Mutations in a minibinder against an Acinetobacter GGDEF domain-containing protein

A helical tyrosine, offering both an aromatic face and a hydrogen-bonding hydroxyl, marks the chosen site on this Acinetobacter GGDEF domain-containing protein. Beside it runs a strand with backbone groups available for pairing. All structures here are models, and every stated effect on binding comes from calculation rather than experiment.

The target sequence is MGNRRFFFTQTENLLRENLVKSMSIIVLDIDHFKKMNDQYGHYIGDVLLQSFATTVKSNLREQDLFARMGGEEFVVVLNNTTEIESQIIAKRICRAVATSKTQVAHAVLSMTVSLGVVHQVLPTQNSLQSLLNRADRALYQAKTLGRNQVQLAS

The starting 70-residue binder is MKKKKKKKLVHRDPGLTIEYEFPADKTKEEVLEEIIKIFLSRRDNVDPEEEARVRKIFKKPNITFEKVKR

Predicted structure:
Amino acid sequence: MGNRRFFFTQTENLLRENLVKSMSIIVLDIDHFKKMNDQYGHYIGDVLLQSFATTVKSNLREQDLFARMGGEEFVVVLNNTTEIESQIIAKRICRAVATSKTQVAHAVLSMTVSLGVVHQVLPTQNSLQSLLNRADRALYQAKTLGRNQVQLAS
Amino acid sequence: MKKKKKKKLVHRDPGLTIEYEFPADKTKEEVLEEIIKIFLSRRDNVDPEEEARVRKIFKKPNITFEKVKR
């Protein structure tokens, strides 16, 4: 899993190489993660974060990009996928996180994630900020509509 | 014969579910203390205010006790 710099560097390289027929960006935010850290402490928060990242990565292809943009914000880049395939992948991630179990001593913890998805045919480097903004708006809608779900950018 | 059955405590916060299995012959108070100790032991420096905060999490009415499914 990469960081914010990794995301921008790799995504801009893909767009510059002009080999991308389509691109999907999925923005992910762990539901109520700040509250979990505040209530349960950073050790529990770190364990959950590691479990989240492992679960997401296991639902991605080797060529897919996965990066942490900030505390509880993540991004996935899917190249040369259809809009429908991107939606299926995002929904699979959403369900996989929701059903994933994290063991802490004798307690079992489960979390959820909200996702915003955007898809673009023949994207350019000029598309990247617009794609991120649209994915962020879709993510906000997912949170507003009750979290633990995928929303597609209009 | 006691404790043939198991139950679980389920705590459902928005975005986080915590489950804890225990023998059915334990009281609710015993089970709550056990789970509180798990979360306290996972913190570095626990002062009395932080301990009170953790204990308050598990006194909320959104905790249920459920039969373990097989």

The binder's second strand pairs with the target through backbone hydrogen bonds from Thr17 to target Ser110 and Glu19 to target Val108, extended by one from loop residue Gly15 to target Thr112. Binder His11, Asp13, Leu16, Ile18, Phe39, Arg43 and Ile57 surround the tyrosine, target Tyr40. All mutations are in the binder, and each candidate is compared with the working design, the best so far.

Glu19Asp is predicted to be severely damaging. No reliable bound model emerges, although the glutamate's bond to target Val108 uses only backbone atoms. That contact does not explain the result; aspartate's poor fit to strands may contribute.

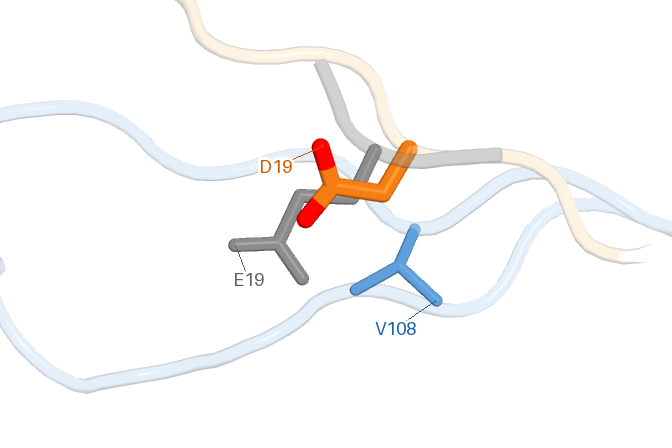
Glu19Asp near target Val108, with the old side chain gray, the new one orange and target residues blue, as in all close-ups. Here and below, any dashes link polar atoms that lie close in one sampled model; only those that persist from model to model count as bonds in the text.

With Arg42Tyr, the modelled interface improves. On the binder's first helix, arginine lies against target Tyr43 and Ile44; tyrosine keeps both and also reaches target Val104. A ring probably covers this hydrophobic patch better than a charged chain. This candidate becomes the working design.

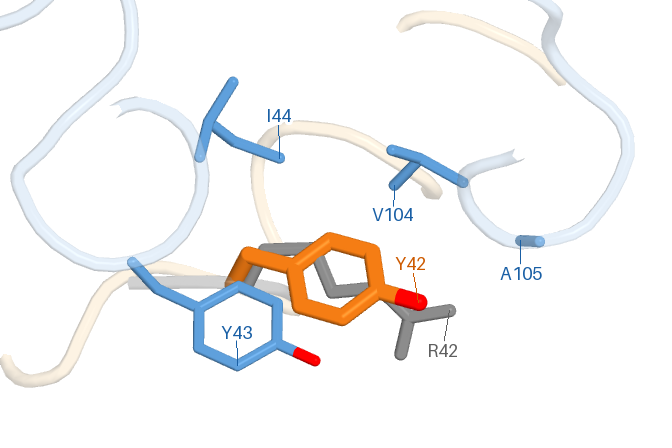
Arg42Tyr with target Tyr43, Ile44, Val104 and Ala105.

Asp13Gln, in the first strand, is predicted to be damaging. Glutamine preserves the aspartate's hydrogen bond to target Tyr40, but binder His11 loses its own, which may be the cost in this setting. Asp13 stays.

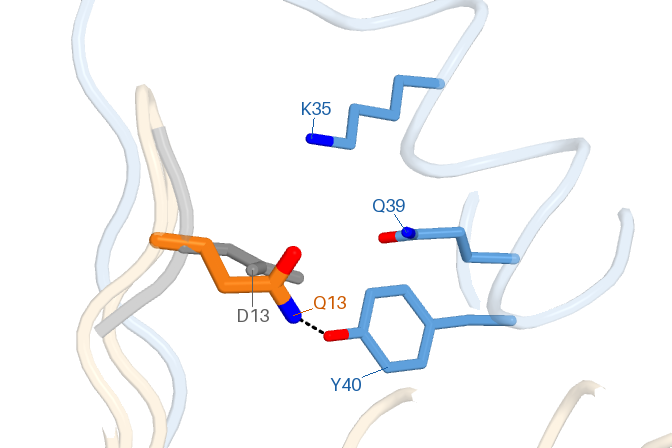
Asp13Gln with target Lys35, Gln39 and Tyr40.

Ile57Phe makes the modelled interface deteriorate sharply. Isoleucine on the second helix rests against target Gln39 and Tyr40, whereas the mutant cannot be placed with confidence. A broad, rigid ring may not fit there.

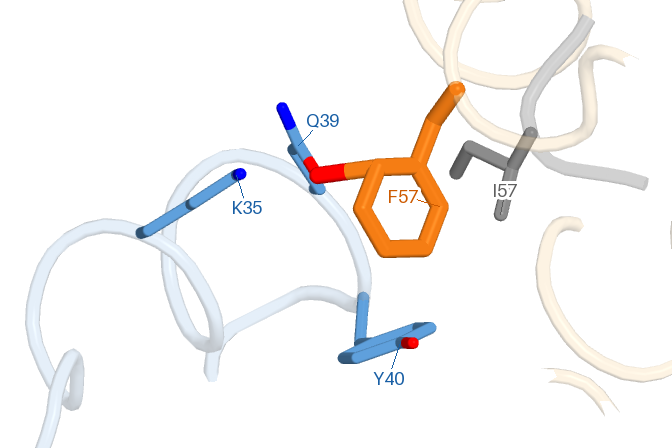
Ile57Phe with target Lys35, Gln39 and Tyr40.

Leu16Ile/Tyr20Gln/Phe39Leu is predicted to be highly damaging. Originally, Leu16 nestles among target Met36, Tyr40, Leu48 and Leu109, Tyr20 meets target His106 and Ala107, and Phe39 covers target Tyr40 and Ile44. Reshaping all three leaves no dependable complex, and the blame cannot be divided.

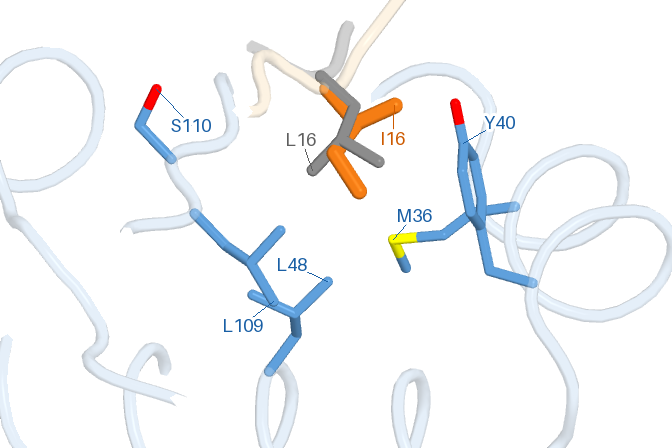
Leu16Ile with target Met36, Tyr40, Leu48, Leu109 and Ser110.

Under Leu16Val/Glu19Gln/Ile57Val, the modelled interface deteriorates greatly. Gln19 and Val57 keep their predecessors' contacts, but the shorter Val16 misses target Leu48. Binder Tyr42 gains a hydrogen bond to the backbone of target Ala105, while Gly15 loses its bond to target Thr112. Smaller side chains may loosen the packing, though no mutation is isolated.

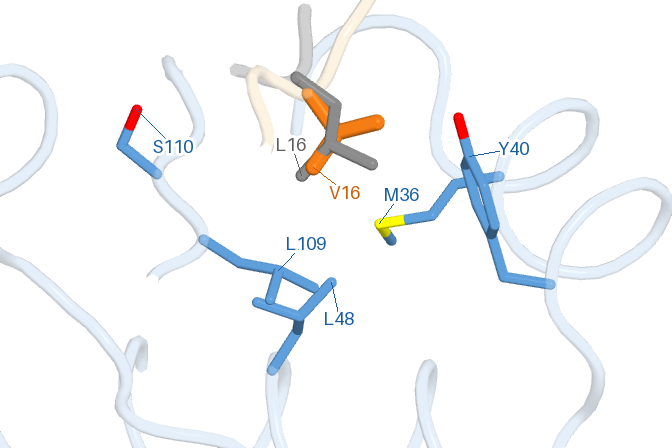
Leu16Val with target Met36, Tyr40, Leu48, Leu109 and Ser110.

For Ile38Asn/Arg43Glu/Asp44His, the predicted effect is severely damaging. Before mutation, Ile38 touches target Ala105, loop residue Arg43 bonds to the backbone of target Gln39 and leans on target Tyr40, and Asp44 has no stable partner. The mutant yields no trustworthy model, perhaps because it both makes a hydrophobic contact polar and reverses a charge.

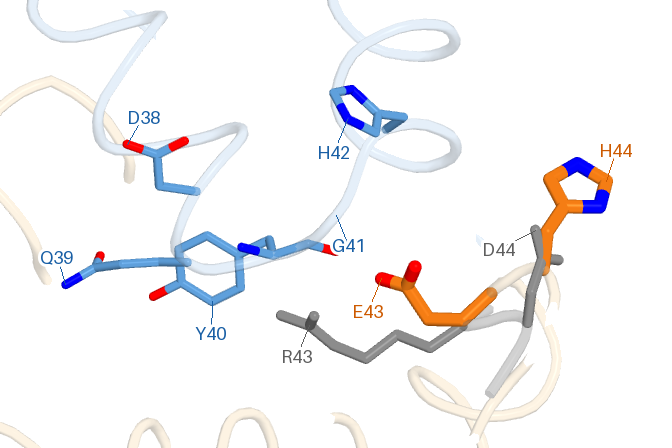
Arg43Glu and Asp44His with target Asp38, Gln39, Tyr40, Gly41 and His42.

Ile38Tyr/Tyr42Val/Asp44Tyr is predicted to be strongly damaging. Tyr38 adds target Val104 to the Ala105 contact, Val42 gives up Val104, and Tyr44 finds no steady partner. The bond from Gly15 to target Thr112 also disappears. Reaching Val104 from another position is apparently not enough in this combination.

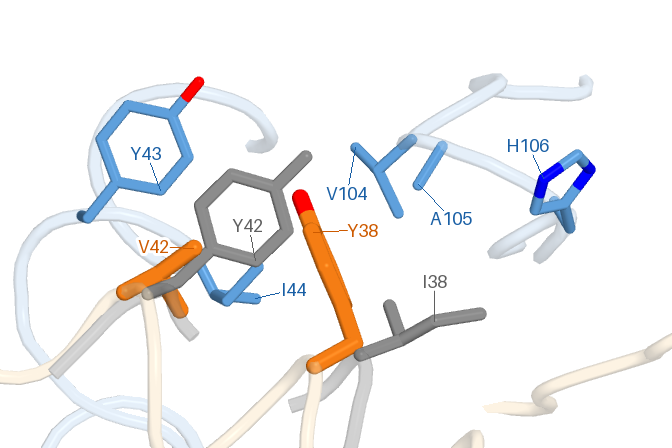
Tyr42Val and Ile38Tyr with target Tyr43, Ile44, Val104, Ala105 and His106.

With Pro14Gln/Gly15Val/Ile18Trp, the modelled interface deteriorates drastically. Pro14 had touched target His32, Gly15 had bonded to target Thr112, and Ile18 had sat against target Tyr40 and Leu109. The mutant's placement is uncertain. Proline and glycine often shape tight turns, and tryptophan is bulky, so any of the three could be responsible.

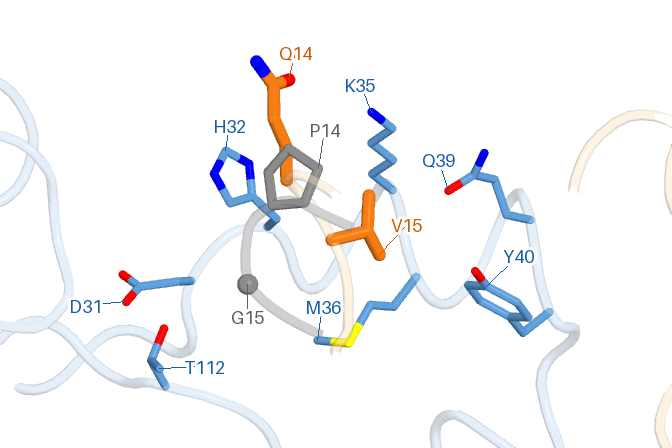
Gly15Val and Pro14Gln, laid onto the earlier design's pose, near target His32, Met36, Tyr40 and Thr112.

Arg43Tyr is predicted to be damaging. The backbone hydrogen-bond partner shifts from target Gln39 to Tyr40, and the packing from Tyr40 to Gly41. Binder Arg53 gains bonds to the backbone of target Asp38 and Gln39, but Gly15 releases target Thr112. The ring may nudge the binder enough to fray the strand pairing.

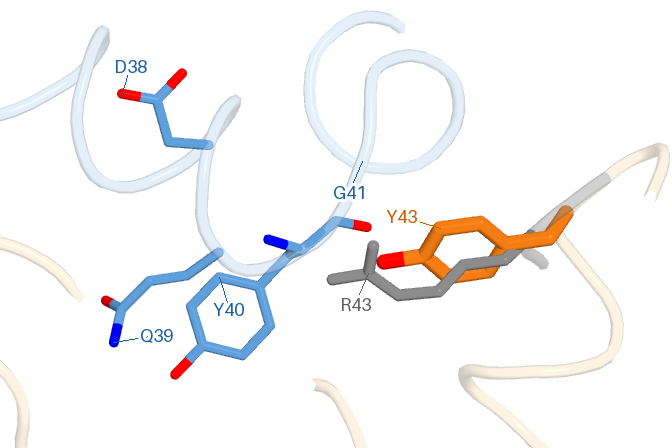
Arg43Tyr with target Asp38, Gln39, Tyr40 and Gly41.

Val10Thr/Tyr20Leu/Arg43Ala causes the modelled interface to deteriorate badly. Val10 has no lasting target contact, while Tyr20 meets target His106 and Ala107, and Arg43 meets target Gln39 and Tyr40. No credible complex remains to show which change matters.

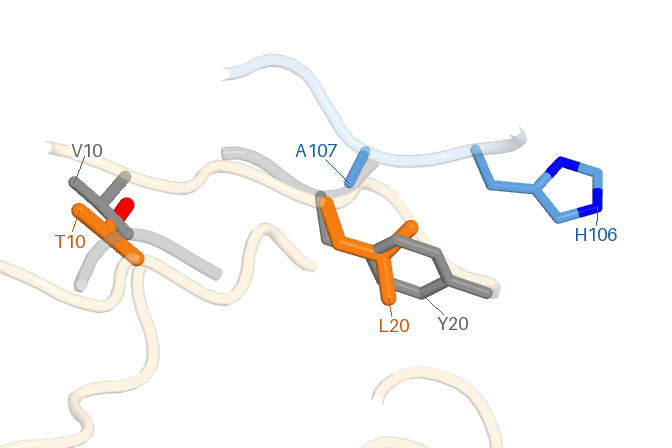
Tyr20Leu and Val10Thr, with target His106 and Ala107.

Ile18Phe/Glu19Ile/Arg43Asn is predicted to be very damaging. It alters the packing against target Tyr40 and Leu109, the residue paired with target Val108, and the loop contact with target Gln39, leaving the binding mode unresolved. Both aromatic replacements of Ile18 fare poorly, suggesting limited room, but neither is tested alone.

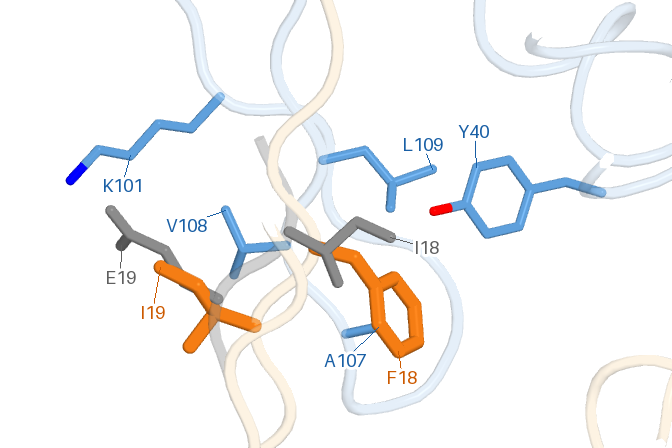
Ile18Phe and Glu19Ile with target Tyr40, Lys101, Ala107, Val108 and Leu109.

Lys5Ala/Asp13Gln/Phe22Tyr/Lys56Ala is predicted to be advantageous. Where aspartate only bonded to target Tyr40, Gln13 now also packs against it and bonds to target Gln39. His11 again loses its bond, and Leu16 leaves target Leu48. The other three positions make no steady contact before or after. Since Asp13Gln alone was unfavorable, they presumably help indirectly, perhaps by changing how the binder sits. All four mutations enter the working design.

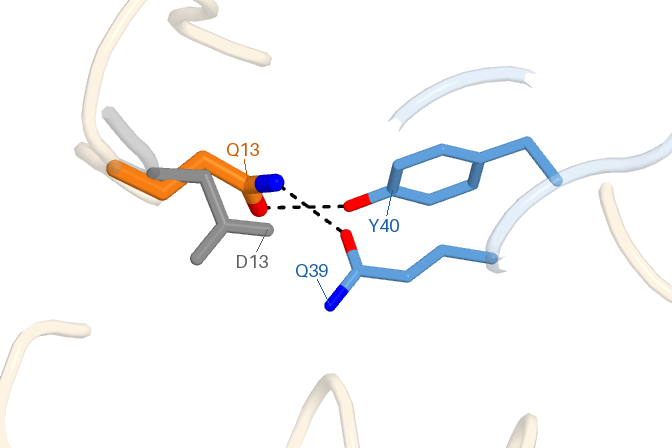
Asp13Gln with target Gln39 and Tyr40.

With Val10Ile/Tyr20Phe/Glu21Asp, the modelled interface deteriorates steeply. Of these strand residues, only Tyr20 had a persistent contact, with target His106 and Ala107. The contacts do not explain why such conservative changes leave no convincing model, although this candidate, like Glu19Asp, puts aspartate into the pairing strand.

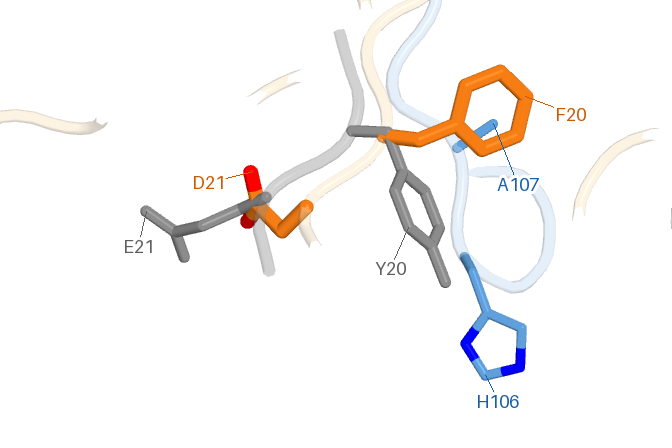
Tyr20Phe and Glu21Asp with target His106 and Ala107.

Lys6Leu/Arg43Ala/Arg53Lys improves the modelled interface. Ala43 surrenders the arginine's bond to the backbone of target Gln39 and only grazes target Tyr40, while positions 6 and 53 remain without stable partners. Neighboring binder Asp44, however, now touches target Gly41 and hydrogen-bonds to target His42, including its backbone. The smaller residue may let the loop settle closer, though the earlier candidate containing Ala43 fared badly. All three mutations are carried forward.

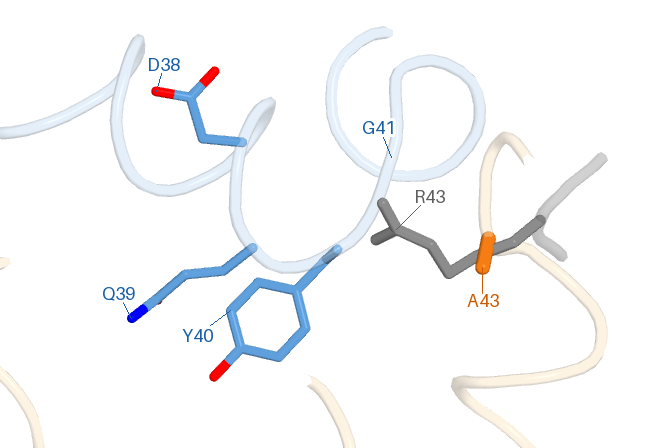
Arg43Ala with target Asp38, Gln39, Tyr40 and Gly41.

Tyr20Leu/Ile57Arg/Ile63Thr is predicted to be advantageous. Leu20 keeps target His106 but drops Ala107, and binder Ile38 regains contact with target Ala105. Arg57 packs against target Gln39 and Tyr40 as isoleucine did, its flexible chain perhaps fitting where phenylalanine could not. Position 63, in the third strand, has no steady contact either way. The gain cannot be assigned to one mutation, and all three are kept.

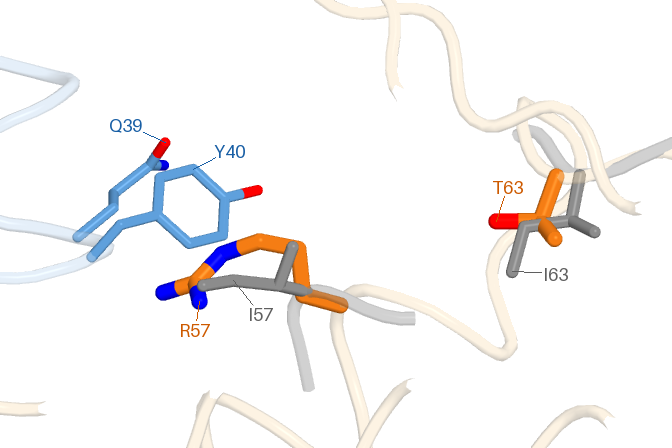
Ile57Arg and Ile63Thr, with target Gln39 and Tyr40.

This candidate is the best overall, with a confidently modelled interface and predicted binding far better than at the start. Its sequence is MKKKALKKLVHRQPGLTIELEYPADKTKEEVLEEIIKIFLSYADNVDPEEEAKVRARFKKPNTTFEKVKR

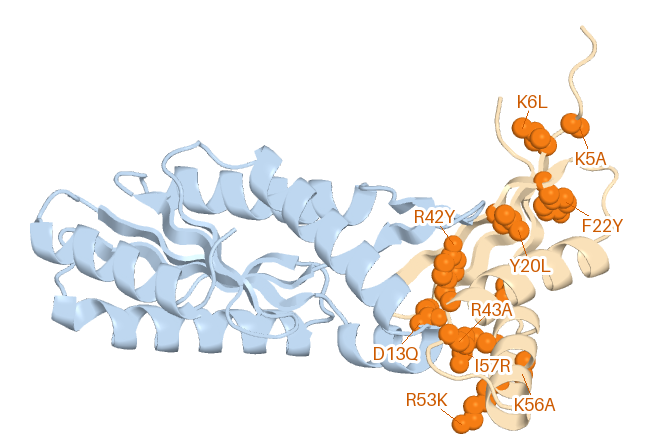
The final complex, with the target pale blue, the binder pale orange and side chains that differ from the start as orange spheres.

The predictions favor a binder that pairs its backbone with target Val108, Ser110 and Thr112 through positions 19, 17 and 15, and encloses target Tyr40. Binder Leu16, Ile18, Phe39 and Phe58 supply hydrophobic packing around that ring, with isoleucine or arginine at 57 and a hydrogen-bonding residue at 13. Tyrosine at 42, covering target Tyr43, Ile44 and Val104, is the one gain traced to a single mutation. Gln13, Leu20 and Ala43 are favored only in particular combinations, the last accompanied by Asp44 bonding to target His42.

The models argue against aspartate at 19, phenylalanine at 57 and tyrosine at 43. Less certainly, because the evidence comes from combined mutations, they discourage aromatics at 18, beta-branched residues at 16 and changes to the Pro14–Gly15 turn. New contacts are not expected to pay off when the bond to target Thr112 is lost.